Designing a minibinder against a MoaD/ThiS family protein

The surface covered by this binder ran across several strands of its target, a MoaD/ThiS family protein from Bacillota. It had a largely hydrophobic center, bordered by loops, charged helical stretches and the target's C-terminal tail. The binder, 83 residues long, laid two helices over it.

Target sequence: MKVKFFALLREITGLKETDAFQGATVRELLESLCAKYGRRLEEWVFAPREAQGPRSLSGNVIILVNGRAIEHLAGLETPLKKTDEVAIFPKLAGG

Starting binder: MARSRRDREAIELAYLAKQQFNGLLRMAENGEDVEDYGEYLDDIFDLFMSFIEKKGHEEAMRFVRRVYRDVRRRMRRILRRRR

In silico complex, binder last:
């Protein structure tokens, strides 16, 4: 699948886009990316660990799958296909 | 039409695009040091327009383009004053 990065996320990854990462869900994709790019990426995409269980998405990012915000899908458990396009960028409060 | 879901999705994208454009403008107004405001603005504009175009919603596209042009103009004015 194609993953596009914007703004600070381009600085963290050194890439505008990549197809070198895999995941059956958004969560798995993000975990794969974090394994490569470390804590800097992790802190942007995942909320701080507060309890047992899976980590929550941070409030600092927007993730679109084929032009749909994952909040309108299954969140981090949104299934991904090899043909999907995933865009990740910082949430900028407008207003 | 029976595909009002596509219309809702386009409107949601247009609203999100507006929020992002205004957020970037606010960063510029506040003097936050972002090396390439113009490039970032253009990149997210292209992203949102690409997705909205796939939904086939011309009114949403015109709206986003209008907001983009206004924000770009205002941002360039701010950055020019800081040189």
């Amino acid at each position: 699948m194609k993953v596009k990065f914007f703004a600070l996320l381009r600085e963290i990854t050194g890439l505008k886009e990549t197809d070198a990462f895999q995941g059956a869900t958004v969560r798995e994709l993000l975990e794969s990316l974090c394994a490569k790019y470390g804590r800097r990426l992790e802190e942007w995409v995942f909320a701080p660990r507060e309890a047992q269980g899976p980590r929550s998405l941070s409030g600092n990012v927007i993730i679109l799958v084929n032009g749909r915000a994952i909040e309108h899908l299954a969140g981090l458990e949104t299934p991904l296909k090899k043909t999907d396009e995933v865009a990740i960028f910082p949430k900028l409060a407008g207003g | 039409m029976a595909r009002s879901r596509r219309d809702r999705e386009a409107i949601e994208l247009a609203y999100l695009a507006k929020q992002q454009f205004n957020g970037l403008l606010r960063m510029a107004e506040n003097g936050e040091d972002v090396e390439d405001y113009g490039e970032y603005l253009d990149d997210i504009f292209d992203l949102f327009m690409s997705f909205i175009e796939k939904k086939g919603h011309e009114e949403a596209m015109r709206f986003v383009r209008r907001v983009y042009r206004d924000v770009r103009r205002r941002m360039r004015r701010i950055l020019r004053r800081r040189r």

All structures and binding changes described here were computed, and none was measured in the lab. Each variant made one or more swaps in the binder and was compared with the baseline, meaning the best design up to that point.

The first variant changed Leu16 to Arg, Glu39 to Asp and Asp43 to Gln, and predicted affinity decreased sharply. In the starting design, Leu16 had rested on the target's Ile62 and Glu39 had formed a salt bridge with its Lys16. Asp43 had touched the target's Phe6 and paired with its Arg10. The variant could not be placed reliably. Putting a charge against a hydrophobic residue and removing an ion pair were both plausible causes.

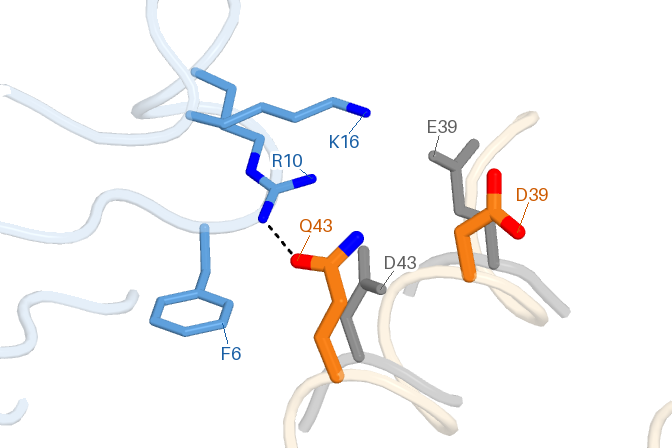
Asp43 to Gln and Glu39 to Asp near target Phe6, Arg10 and Lys16, with old side chains in gray, new ones in orange and target residues in blue. The close-ups each come from a single predicted structure, whose polar contacts are dashed; the description keeps to bonds found in a majority of the models.

Gln20 to Arg, on its own, was predicted to diminish binding severely. The glutamine, on the first helix, had lain against the target's Ile62, Phe89 and Leu92 and hydrogen bonded to the backbone of its Pro90 and Leu92. With arginine, no convincing complex emerged, probably because a long, charged side chain fitted poorly among those hydrophobic neighbors.

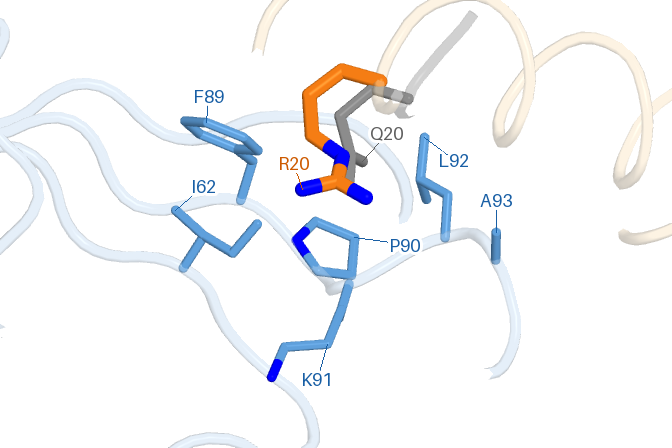
Gln20 to Arg beside target Ile62, Phe89, Pro90 and Leu92.

Pairing Gly23 to Ala with Leu47 to Ser lowered predicted affinity. Alanine made firmer contact with the target's Leu92 than glycine had. On the second helix, however, Leu47 had covered the target's Phe6, Ala87 and Phe89, and serine reached only Phe6. A small polar residue over this greasy patch seemed the likelier cost, though the swaps were not separated.

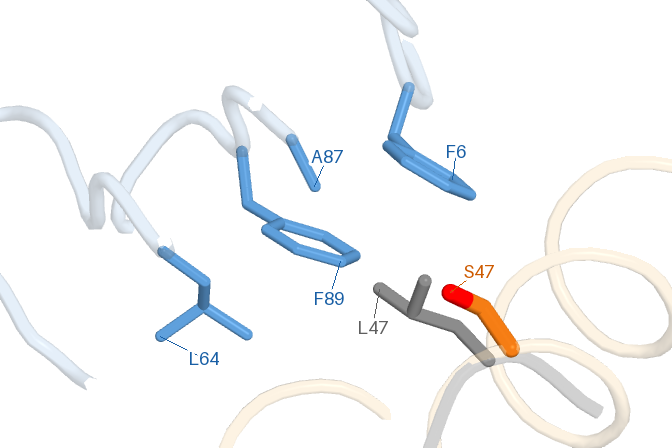
Leu47 to Ser with target Phe6, Leu64, Ala87 and Phe89.

Phe51 to Gln was predicted to diminish binding. The ring had spread over the target's Leu64, Asn66, Gly67 and Glu85. Glutamine stayed against Gly67 and hydrogen bonded to its backbone and to Glu85, but left Leu64 and Asn66. The new bonds apparently did not repay the loss of a broad nonpolar surface.

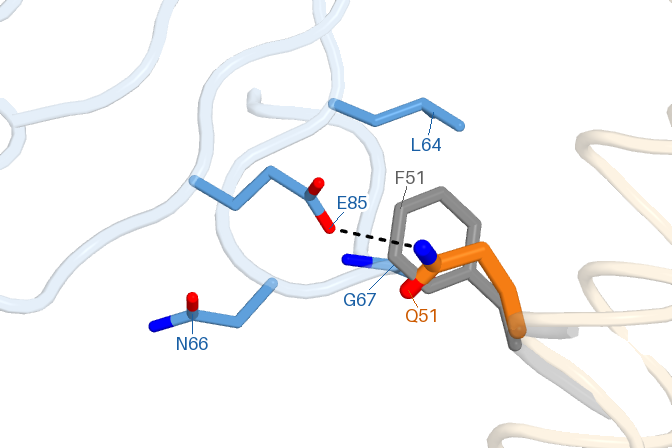
Phe51 to Gln among target Leu64, Asn66, Gly67 and Glu85.

Arg26 to Lys left predicted affinity essentially unchanged, and the baseline stayed. Arginine had donated a hydrogen bond to the backbone of Ala93 in the target's tail, whereas lysine found no lasting partner. That bond seemed to be worth little, as is common where water can readily take its place.

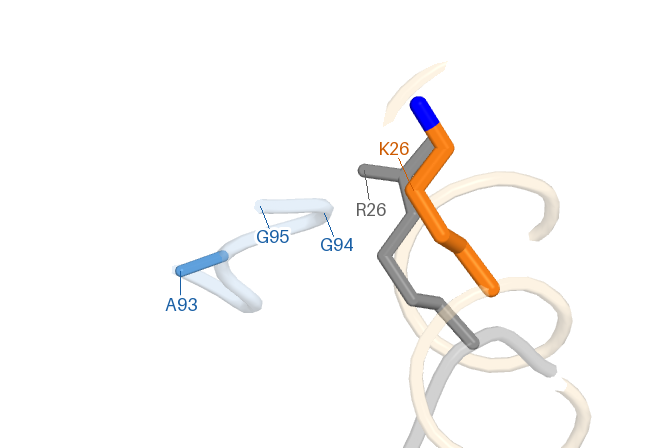
Arg26 to Lys near target Ala93, Gly94 and Gly95.

A variant combining Glu12 to Tyr, Leu24 to Ile and Lys55 to Leu also had about the same predicted affinity as the baseline, and was not kept. Tyrosine retained the glutamate's contact with the target's His72 and added its Ala69. Isoleucine met the target's Leu92 as leucine had, while position 55 gave up a faint contact with its Asn66. Gains and losses elsewhere may have canceled out.

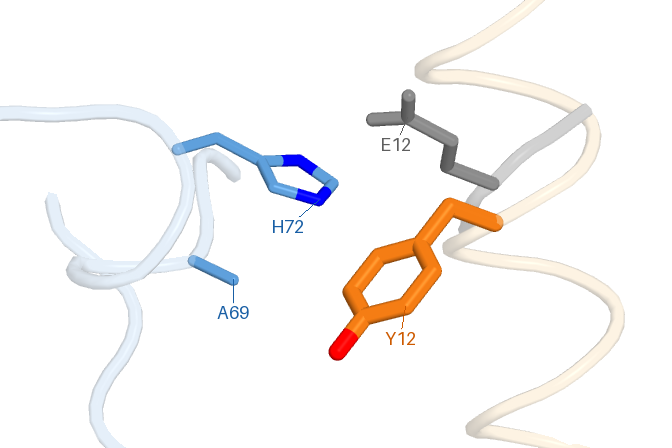
Glu12 to Tyr next to target Ala69 and His72.

With Phe48 to Asp, predicted affinity fell steeply. Phe48, on the second helix, had sat against the ring of the target's Phe89, and the variant had no dependable binding position. A carboxylate here would have had to shed water with no countercharge on offer, which probably explained the cost.

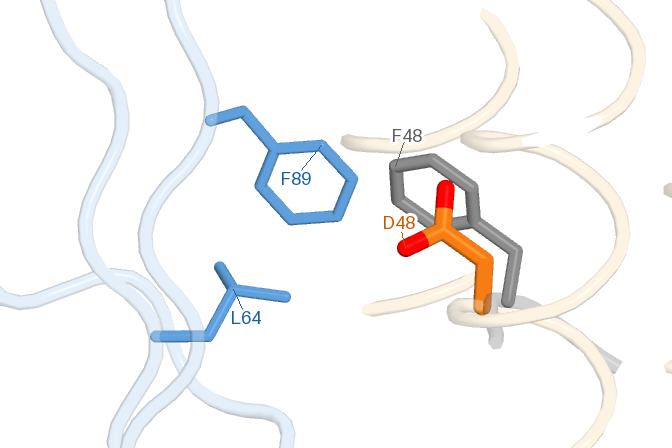
Phe48 to Asp beside target Leu64 and Phe89.

Gln20 to Arg returned alongside Phe51 to Lys, and the pair was predicted to weaken binding drastically. Positive charges replaced both the glutamine by the target's Phe89 and the ring over its Leu64, and the docking was again uncertain. Since Arg20 alone had done as much, the lysine's share could not be judged.

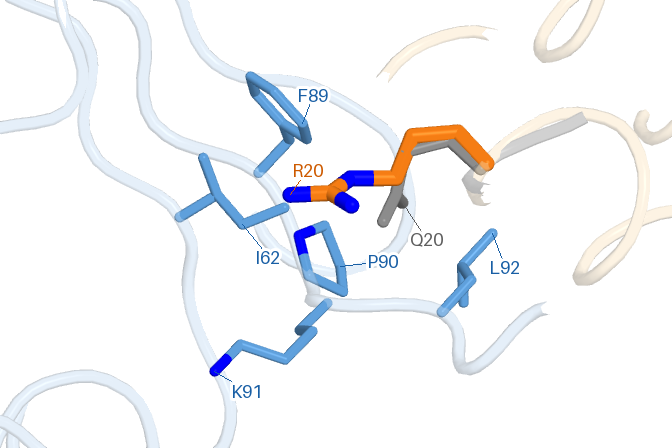
Gln20 to Arg, with the variant laid onto the earlier design's pose, near target Ile62, Phe89 and Leu92.

Ile44 to Ala was predicted to boost binding and became the new baseline. Isoleucine had only grazed the target's Phe6, and alanine lightly brushed both that ring and the target's Phe89. Elsewhere, the binder's Glu12 gained a hydrogen bond to target His72 and its Met27 reached target Leu92, while Leu13 and Leu47 of the binder lost some contact. The local change explained little, but a smaller residue may have let the helices settle more comfortably.

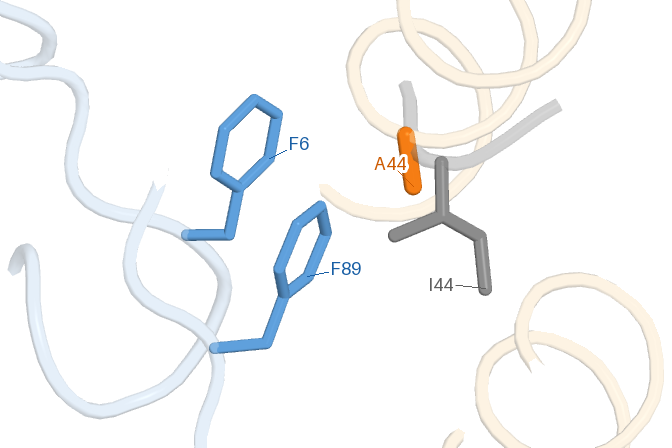
Ile44 to Ala facing target Phe6 and Phe89.

Glu12 to Phe made no appreciable difference to predicted affinity, so glutamate stayed. The ring gave up the hydrogen bond to the target's His72 but lay against that residue and the nearby Ala69. As the earlier tyrosine had suggested, this edge of the site seemed to accept an aromatic contact about as well as a polar one.

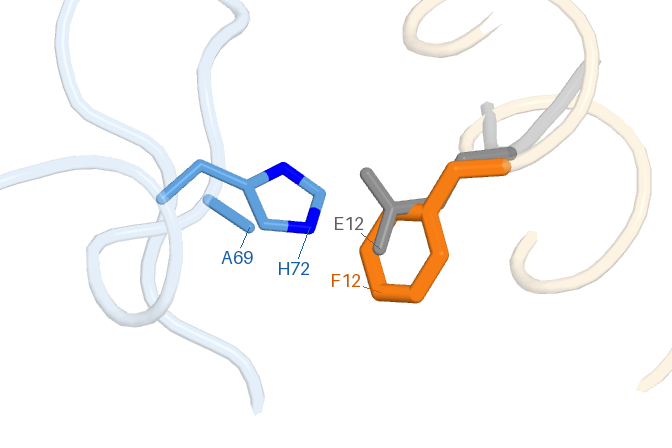
Glu12 to Phe alongside target Ala69 and His72.

Together, Glu9 to Gln, Met27 to Ala and Phe51 to Leu were predicted to diminish binding. Gln9 still touched the target's Arg68 but could not form the salt bridge. Ala27 no longer reached the target's Leu8 and Leu92, and Leu51 kept only Gly67 of the target residues the ring had covered. Each swap removed something, so none could be singled out, although the result agreed with the earlier cost of replacing Phe51.

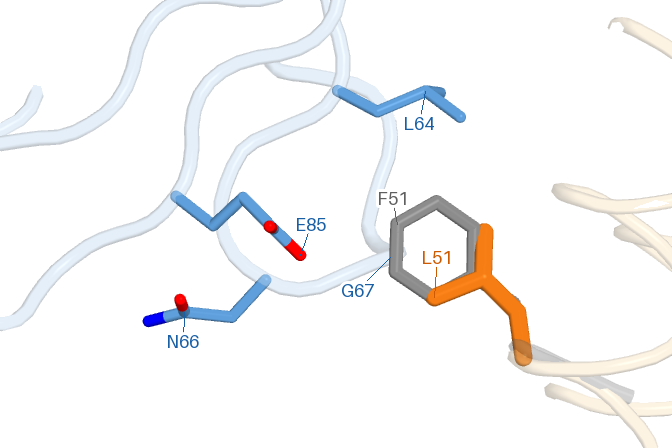
Phe51 to Leu with target Leu64, Asn66, Gly67 and Glu85.

The next variant carried Asp36 to Phe, Tyr40 to Asp and Arg83 to Gln. Predicted affinity increased, and all three joined the baseline. Asp36 had lacked a regular partner, whereas phenylalanine lay across the target's Ala7, Arg10 and Glu11. Tyr40 had touched the target's Ala7 and hydrogen bonded to its Glu11. Aspartate instead formed a salt bridge with that chain's Arg10, bonded to the Ala7 backbone and touched Phe6. Position 83 stayed clear of the target. Ring and acid had in effect traded places along the second helix, plausibly suiting both, but neither swap was tested alone.

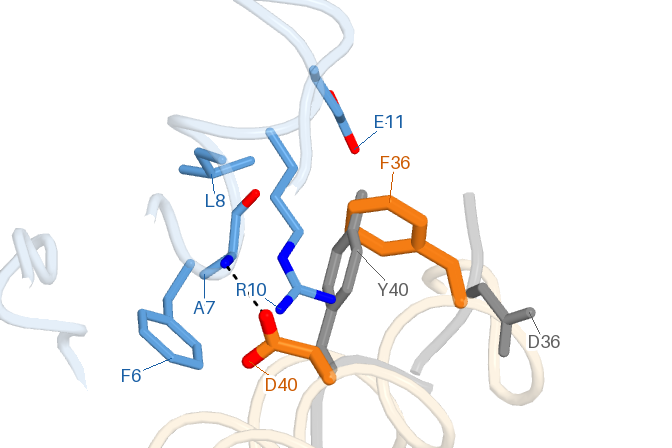
Tyr40 to Asp and Asp36 to Phe against target Phe6, Ala7, Arg10 and Glu11.

Arg26 to His, Glu39 to Arg and Leu47 to Ala brought a large decrease in predicted affinity. Histidine touched the target's Gly94, as arginine had in this baseline. Reversing the charge at position 39 broke the salt bridge with the target's Lys16, and Ala47 kept the target's Phe6 but lost its Phe89. Those two swaps were the likelier causes.

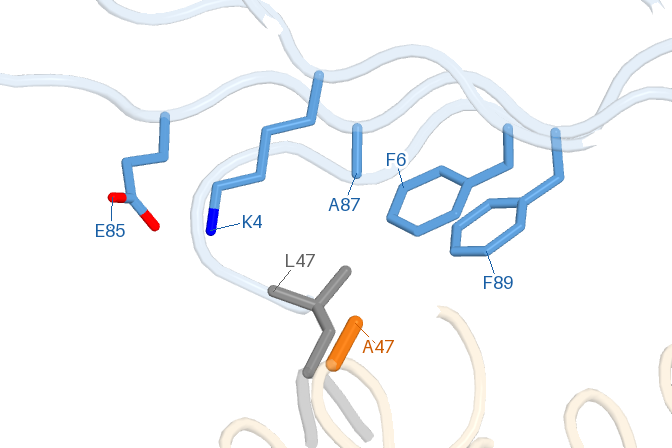
Leu47 to Ala near target Phe6, Ala87 and Phe89.

Arg26 to Lys, Ala44 to Phe and Leu47 to Val were predicted to diminish binding greatly. Lys26 only skimmed the target's tail, a swap that had been neutral before. Phe44 reached beyond the target's Phe6 to its Phe89 and Leu92, while Val47 lost Phe89. Farther along, the binder's Phe36 came away from target Ala7 and Arg10, and its Tyr37 also left Ala7. The bulky ring may have propped the helix away from the surface, though the shorter valine could also have contributed.

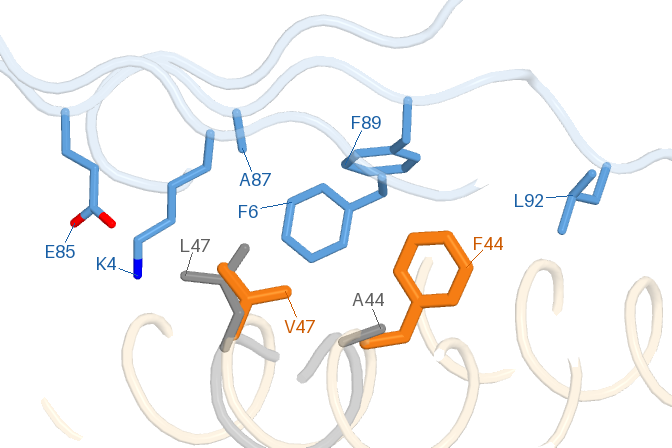
Ala44 to Phe and Leu47 to Val with target Phe6, Ala87, Phe89 and Leu92.

Gln20 to His with Glu53 to Ala was predicted to boost binding, and both were carried forward. Histidine stayed against the target's Phe89 but lacked the glutamine's hydrogen bond to the backbone of its Pro90. Neither residue at position 53 engaged the target, and some contacts elsewhere disappeared, so the contacts did not explain the gain. A compact, mostly neutral ring may have suited Phe89, or alanine may have steadied the second helix.

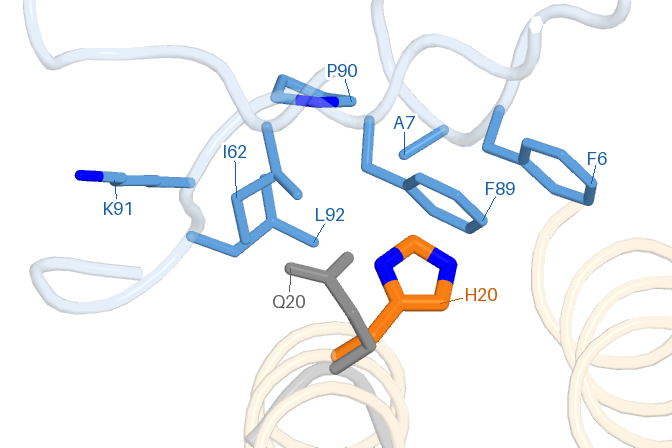
Gln20 to His among target Phe6, Ile62, Phe89, Pro90 and Leu92.

Predicted affinity dropped heavily with Leu16 to Ile and Asp43 to Pro. Leu16 had leaned on the target's Ile62, and Asp43 now formed salt bridges with both its Arg10 and its Lys16. No trustworthy arrangement was found for the variant. Proline removed the charge and tends to disrupt helices, making it the stronger suspect, although isoleucine's different branching could have mattered too.

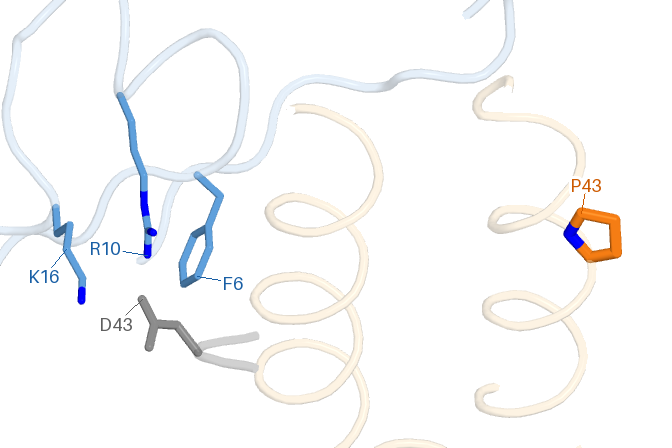
Asp43 to Pro, with the variant laid onto the earlier design's pose, near target Phe6, Arg10 and Lys16.

Three swaps on the first helix, Glu12 to Leu, Leu13 to Phe and Leu16 to Ser, were predicted to diminish binding substantially. Leu12 lost the hydrogen bond to the target's His72 and hardly reached it. Phe13 pressed more firmly on the target's Gly67 than leucine had, but Ser16 all but lost its Ile62. Position 12 had done without its hydrogen bond before, so the lost hydrophobic contact or crowding at position 13 seemed more likely to blame.

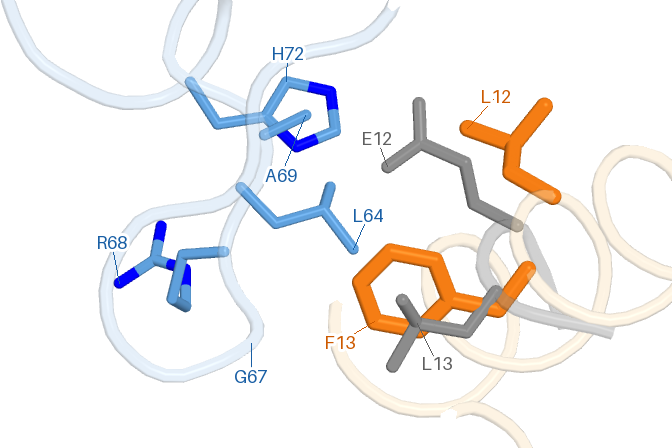
Leu13 to Phe and Glu12 to Leu near target Gly67, Ala69 and His72.

When Gly23 to Ile was combined with Asp43 to Gln, predicted affinity decreased steeply. Isoleucine met the target's Lys91 and Leu92, where glycine had only just reached the latter. Gln43 hydrogen bonded to the target's Arg10 but surrendered the salt bridges to it and to Lys16. A neutral amide was probably a poor substitute between two positive charges, though added bulk against the target's tail may also have hurt.

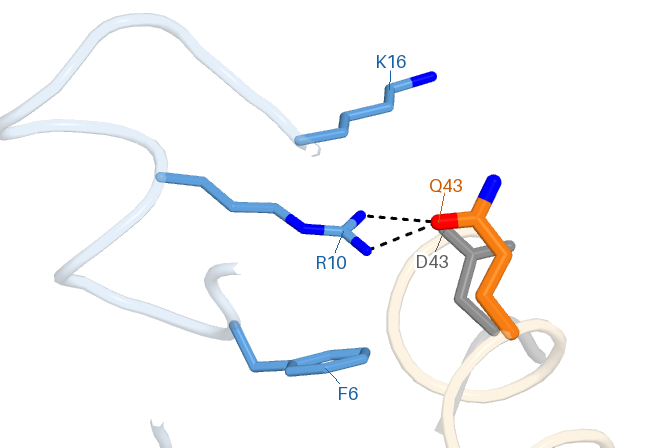
Asp43 to Gln with target Phe6, Arg10 and Lys16.

Asp40 to Gln together with Leu47 to Ser was predicted to diminish binding by a wide margin. Gln40 kept the hydrogen bond to the backbone of the target's Ala7 but lost its Phe6 and the salt bridge to its Arg10. Ser47 still touched target Phe6, as leucine had. The binder's Phe36 also left target Arg10, and its Glu39 parted from target Lys16. Removing the acid may have loosened this whole stretch, but Ser47 had appeared in a weaker variant before and could have shared the cost.

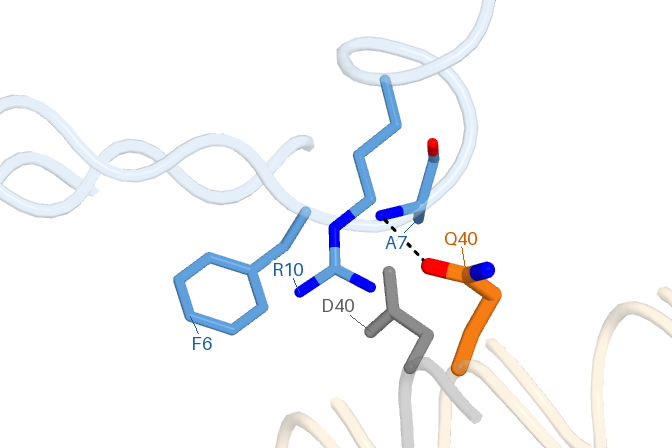
Asp40 to Gln beside target Phe6, Ala7 and Arg10.

The best design overall therefore carried Gln20 to His, Asp36 to Phe, Tyr40 to Asp, Ile44 to Ala, Glu53 to Ala and Arg83 to Gln. Its predicted affinity was far higher than that of the starting binder, and its interface was modelled with confidence.

Final binder: MARSRRDREAIELAYLAKQHFNGLLRMAENGEDVEFYGEDLDDAFDLFMSFIAKKGHEEAMRFVRRVYRDVRRRMRRILRRRQ

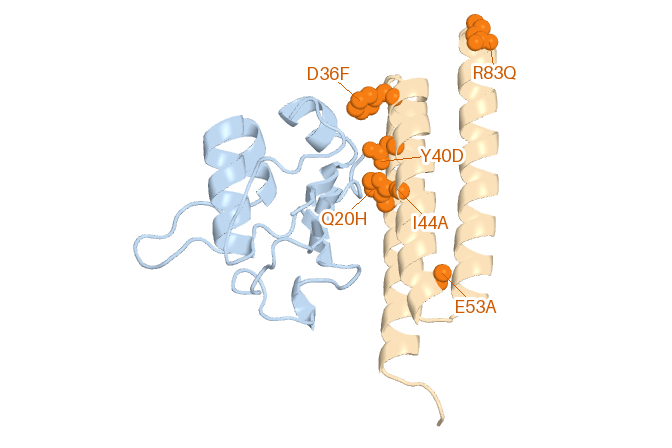
The whole final complex, with the target in pale blue, the binder in pale orange and side chains that differ from the start as orange spheres.

Over the target's hydrophobic center, the predictions favored aromatic rings at binder positions 48 and 51, against target Phe89 and Leu64 respectively. Binder position 20, also beside that phenylalanine, accepted histidine or glutamine, and position 44 did best with a small alanine facing target Phe6. Leucines at binder positions 16 and 47, on target Ile62 and Phe6, appeared worth keeping: every variant that replaced either fared worse, though always with other swaps present.

Along the charged border, the predictions favored acids at binder positions 39, 40 and 43, facing the target's Arg10 and Lys16, with a phenylalanine at position 36 lying across its Arg10 and Glu11. That evidence also came from combined swaps. Binder positions 12 and 26 were more forgiving, accepting an aromatic ring and a lysine respectively.

The clearest things to avoid were arginine at position 20, an acid at 48 and loss of the ring at 51. With less certainty, the predictions also argued against bulk at 44, proline in the second helix, and neutralizing or reversing the acids that met the target's positive charges.